Substitutions in a minibinder against Paenibacillus ParB

The target is the chromosome partitioning protein ParB from Paenibacillus.

Target sequence: MEQLLPERLQYTATEARIVADRGQIEDWIHLYLNSAGHNPKLSEGLKLRQRHWVGPILVDVDRLQRCHGPENEPDMEYYSSVDHWEHKVSRYEQMFRSGWDAPPPIVVHHQGRLSVRDGNRRTAALKRAGIRAYWVIIWDDDSVENILNFLRECY

Starting binder sequence: MLKLEDIIDEIIKDDPQLAKEAEEAAKAAYESDREPGEMLHDLMKKNPEFKKQLKKLLKEAGYKDIKKAMTLAFEAFMDKHGFGPHGKKR

All structures and binding effects here are computed rather than measured, and they may be mistaken.

1. If A28V is introduced into the starting binder, predicted binding stays about the same. Ala28, in the binder's second helix, rests against target His38, and valine does likewise. The extra methyl groups seem to fit without adding anything useful. The starting design remains the template, the best design so far, on which each substitution is made.

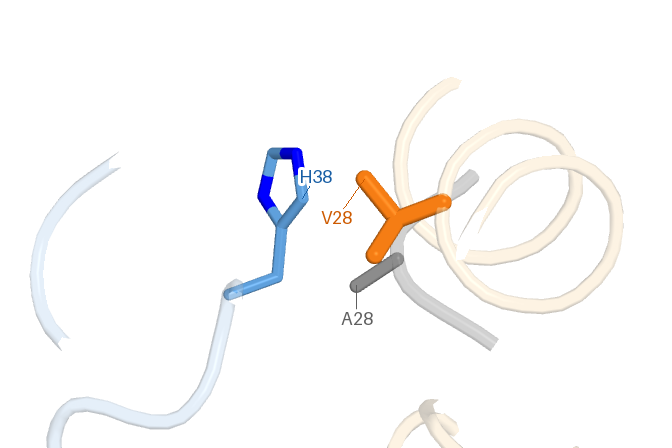
A28V beside target His38, with the old side chain in gray, the new one in orange and target residues in blue. Here and below, any dashes link polar atoms that lie close in one sampled model; the text counts only contacts that most of the models share.

2. As a result of P36L, much predicted affinity is lost. Leucine touches target Ser80 just as the proline did, but the hydrogen bonds from binder Gly37 and Thr71 to the backbone of target Tyr79 and Tyr78 disappear. Proline's rigid ring probably shapes the start of the binder's third helix so that these bonds can form. Pro36 stays.

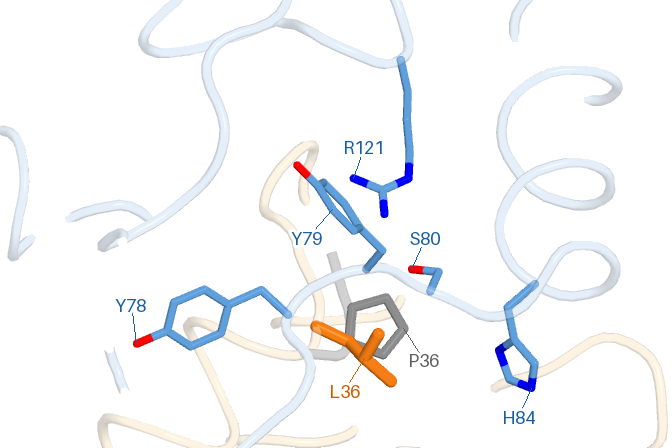
P36L with target Tyr78, Tyr79, Ser80, His84 and Arg121.

3. Versus the template, E75Q is predicted to bind far worse. Glu75, in the binder's fifth helix, lies against target Ser80, Ser81 and His84 and hydrogen-bonds to both the side chain and backbone of Ser81. Glutamine keeps all these contacts, although binder Gly37 and Thr71 again lose their bonds to the target backbone. A charged carboxylate accepts hydrogen bonds more strongly than a neutral amide, which may explain the difference. Glu75 is retained.

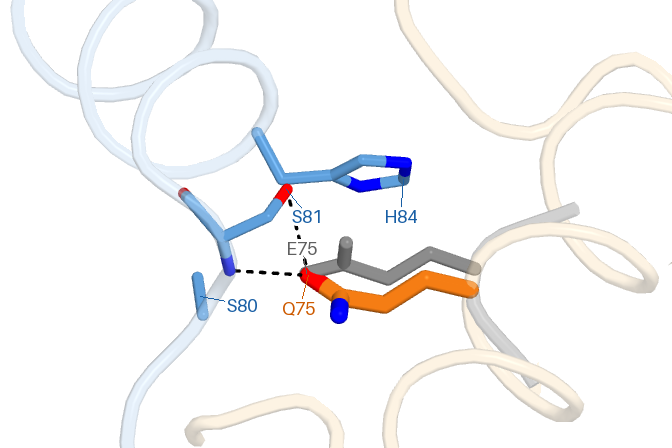
E75Q with target Ser80, Ser81 and His84.

4. Engineered into the template, T71Y roughly preserves predicted binding. Thr71, in the fifth helix, hydrogen-bonds to the backbone of target Tyr78 and touches Tyr78 and Tyr79. Tyrosine gives up the bond and lies against target Met76 and Tyr79 instead. The new packing plausibly offsets the loss, and the template is unchanged.

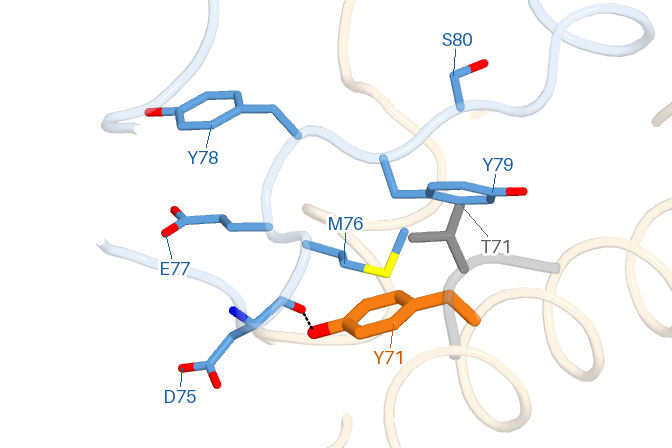
T71Y with the target stretch from Asp75 to Ser80.

5. If D33E is introduced, binding is predicted to weaken sharply. Asp33, in the loop between the binder's second and third helices, hydrogen-bonds to the backbone of target Asn120, Arg121 and Arg122 and forms salt bridges with both arginines. These residues begin a helix, where exposed backbone NH groups suit a short acidic side chain. Glutamate keeps the Arg122 salt bridge and reaches target Tyr92, but loses the backbone bonds and approaches the like charge of target Asp118. One extra methylene seems to spoil the fit, so Asp33 stays.

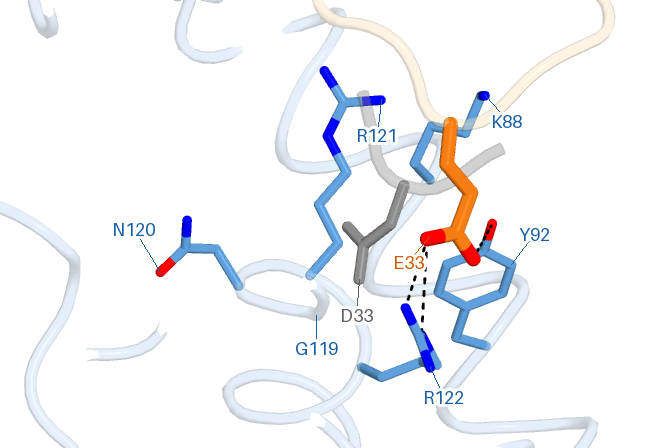
D33E with target Lys88, Tyr92 and Gly119 through Arg122.

6. As a result of S32P, predicted affinity falls steeply. Ser32, in the same loop, touches target His38, and its backbone hydrogen-bonds to target Lys88 and Arg121. The proline variant cannot be placed reliably on the target, so its contacts are unknown. Proline lacks a backbone NH and restricts the chain's angles, which may distort the loop. The substitution is discarded.

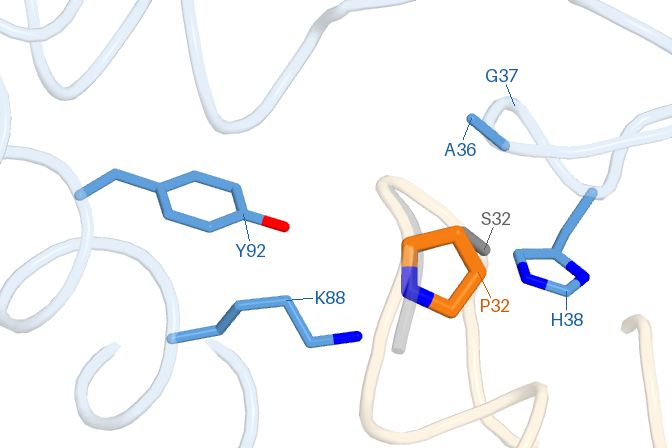
S32P with target Ala36, Gly37, His38, Lys88 and Tyr92.

7. Versus the template, R34Y binds much worse in the model. Binder Arg34, also in this loop, hydrogen-bonds to target Asn39 and the backbone of His38. Tyrosine makes neither bond, though it still touches Asn39 and keeps the backbone bond to target Arg121. A stiff ring may suit this polar spot less well than a flexible arginine. Arg34 is kept.

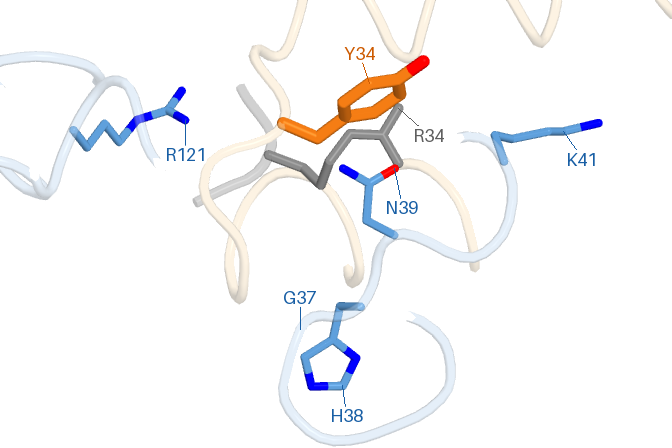
R34Y with target Gly37, His38, Asn39, Lys41 and Arg121.

8. Engineered into the template, H81R tightens predicted binding. Neither histidine nor arginine at this position in the fifth helix touches the target consistently. Elsewhere, the backbone of binder Ser32 gains a hydrogen bond to target Tyr92, while binder Asp33 and Pro85 come against target Arg122 and Asp83, respectively. The benefit is presumably indirect, and the contacts do not reveal its cause. The H81R variant becomes the template.

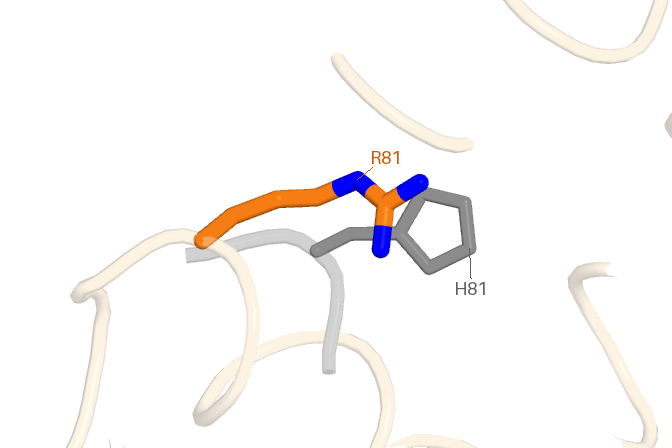
H81R, with no target residue near enough to be drawn.

9. If D33L is introduced into this new template, binding is expected to weaken greatly. Binder Asp33 here bonds to the backbone of target Asn120 through Arg122 and pairs with the charge of Arg122. With leucine, the model finds no dependable binding position. Leucine branches like aspartate but has neither charge nor side-chain acceptors, so it probably leaves these polar groups unsatisfied. Asp33 remains.

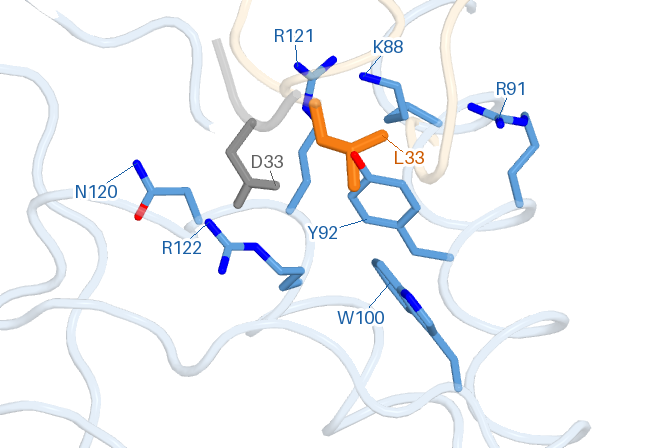
D33L, overlaid on the earlier design's pose, with target Lys88, Arg91, Tyr92, Trp100 and Asn120 through Arg122.

10. As a result of D33F, a large share of predicted affinity is lost. Again, no trustworthy arrangement of the complex emerges. An aromatic ring can stack against arginine, but it cannot replace aspartate's hydrogen bonds to the target backbone. Together with the glutamate and leucine results, this suggests that the site requires both negative charge and short reach. The template keeps Asp33.

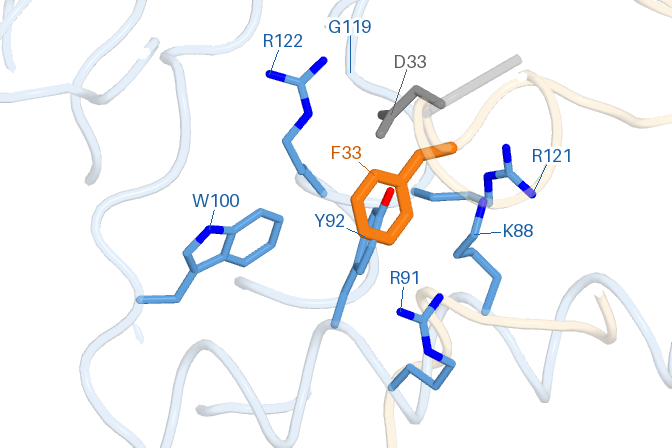
D33F, overlaid on the earlier design's pose, with target Lys88, Arg91, Tyr92, Trp100, Gly119, Arg121 and Arg122.

11. Versus the template, E75M is predicted to bind much more weakly. Methionine covers the same target residues as glutamate, Ser80, Ser81 and His84, but makes neither hydrogen bond to Ser81. Filling the space is apparently insufficient, and, as with glutamine, the charge is missing. Glu75 stays.

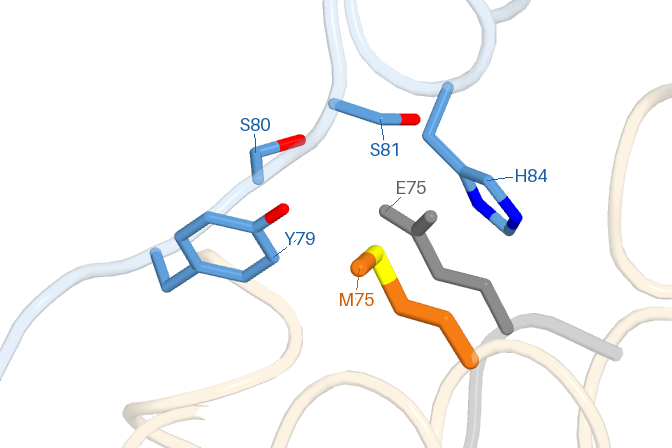
E75M with target Tyr79, Ser80, Ser81 and His84.

12. Engineered into the template that now carries Arg81, R34Y greatly loosens predicted binding. In this background binder Arg34 touches target His38 and Asn39 without hydrogen-bonding to them, and tyrosine does the same. The backbone bond from position 34 to target Arg121 is lost, however, as is the packing of binder Asp33 on target Arg122. Since different contacts suffer here and in round 7, no single bond explains both results, and the ring may simply disturb the loop. Arg34 remains.

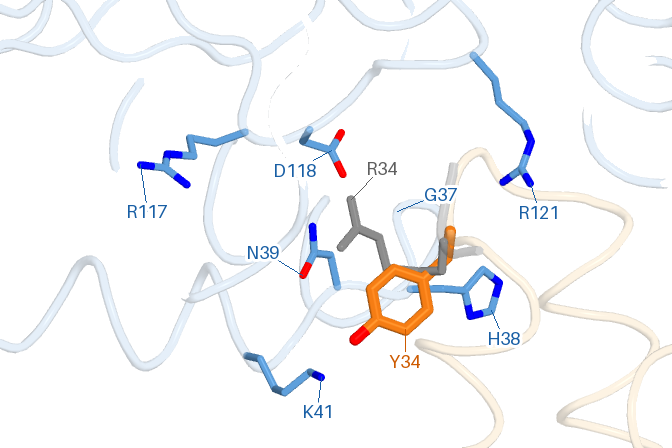
R34Y with target Gly37, His38, Asn39, Lys41, Arg117, Asp118 and Arg121.

13. If E75N is introduced, modelled binding weakens severely. Asparagine still hydrogen-bonds to the side chain of target Ser81 and contacts His84, but it loses the bond to the Ser81 backbone and the packing on both serines. Binder Glu35 also loses its bond to target Ser80. The amide appears too short, besides lacking the charge, and Glu75 is kept.

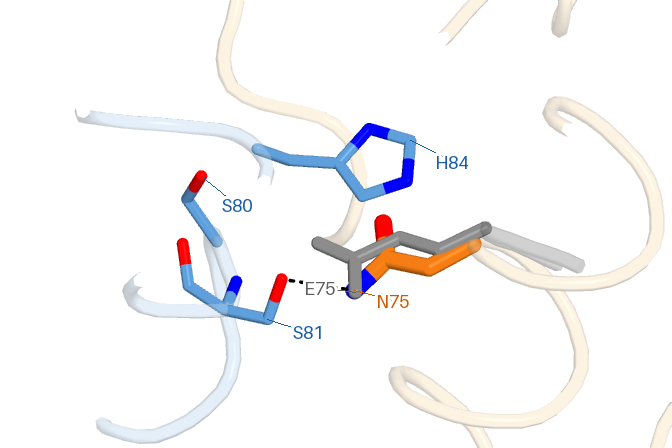
E75N with target Ser80, Ser81 and His84.

14. As a result of P85S, predicted affinity is lost, though less drastically. Pro85, in the binder's C-terminal tail, lies against Asp83, His84 and His87 on a target helix. Serine touches only His87, and neighboring binder His86 loses its hydrogen bond to Asp83. Proline likely supplies both a packing surface and the stiffness to position the tail, and it stays in the template.

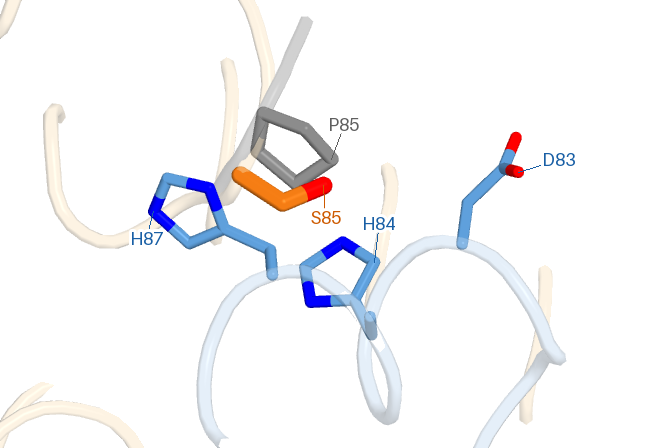
P85S with target Asp83, His84 and His87.

15. Versus the template, E38M is predicted to bind about equally well. Glu38, in the third helix, leans on target Tyr79 without forming a salt bridge. Methionine keeps that contact and adds one with target His68. This glutamate seems to contribute mainly through its carbon chain, which methionine can imitate. With no clear gain, the substitution is not carried forward.

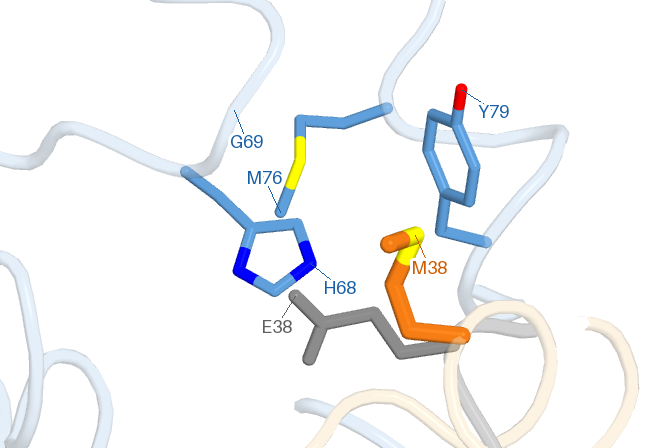
E38M with target His68, Gly69, Met76 and Tyr79.

16. Engineered into the template, Y30D strengthens predicted binding. Tyr30, in the second helix, hydrogen-bonds to target His87 and rests on Arg91, while its backbone bonds to Lys88. Aspartate gives up His87 but keeps the Lys88 bond, and it gains both a salt bridge and a backbone hydrogen bond with Arg91. Adjacent binder Glu31 also gains a hydrogen bond to target His38. A negative charge probably complements this basic patch better than an aromatic ring does. Y30D joins H81R in the template.

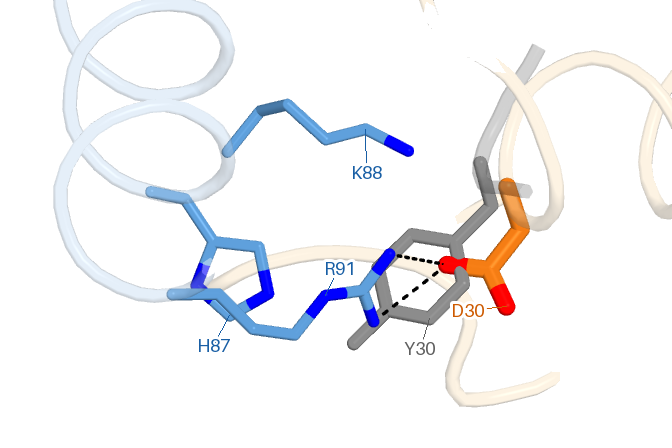
Y30D with target His87, Lys88 and Arg91.

17. If E75L is introduced, predicted binding becomes far weaker. Leucine touches target Ser80 and His84 but loses all contact with Ser81, and binder Glu35 loses its hold on target Ser80, Trp85 and Arg121. Every replacement tried at position 75, polar or hydrophobic, removes the carboxylate and fares badly, which points to the charged group as the essential feature. Glu75 is retained.

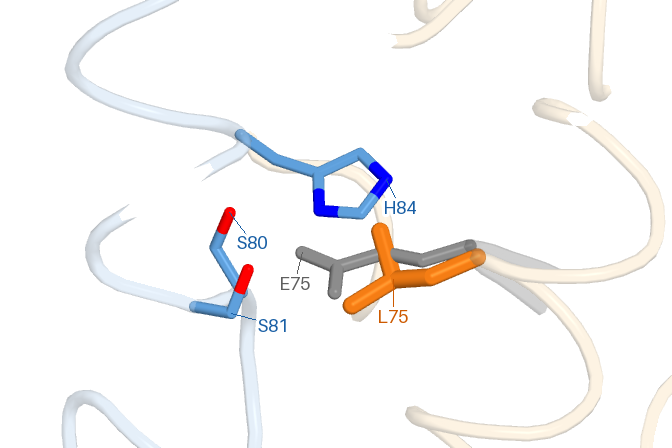
E75L with target Ser80, Ser81 and His84.

The best design overall carries H81R and Y30D. It is predicted to bind far better than the starting binder, and its interface is modelled with confidence.

Final binder sequence: MLKLEDIIDEIIKDDPQLAKEAEEAAKAADESDREPGEMLHDLMKKNPEFKKQLKKLLKEAGYKDIKKAMTLAFEAFMDKRGFGPHGKKR

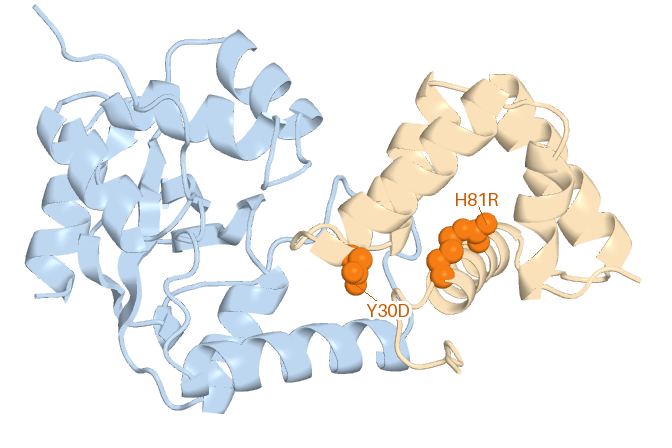
The whole final complex, with the target in pale blue, the binder in pale orange and the side chains that differ from the start as orange spheres.

For this target, the predictions favor precisely placed acidic side chains. Binder position 33 needs aspartate to meet the backbone and positive charges around target Arg121 and Arg122. Position 75 needs glutamate to engage target Ser81, and position 30 does better with aspartate than tyrosine opposite target Arg91. Binder Glu35 also pairs with target Arg66 and bonds to Ser80, although its importance is untested.

Around these anchors, the predictions favor Ser32 and Arg34 in the binding loop, Pro36 against target Ser80, Pro85 against the target helix bearing His84, and arginine at position 81, away from direct contact. Binder positions 28, 38 and 71 each tolerate the one alternative tried. The changes to avoid are a longer or hydrophobic side chain at 33, a neutral one at 75, proline at 32, tyrosine at 34, and replacement of the proline at 36 or 85.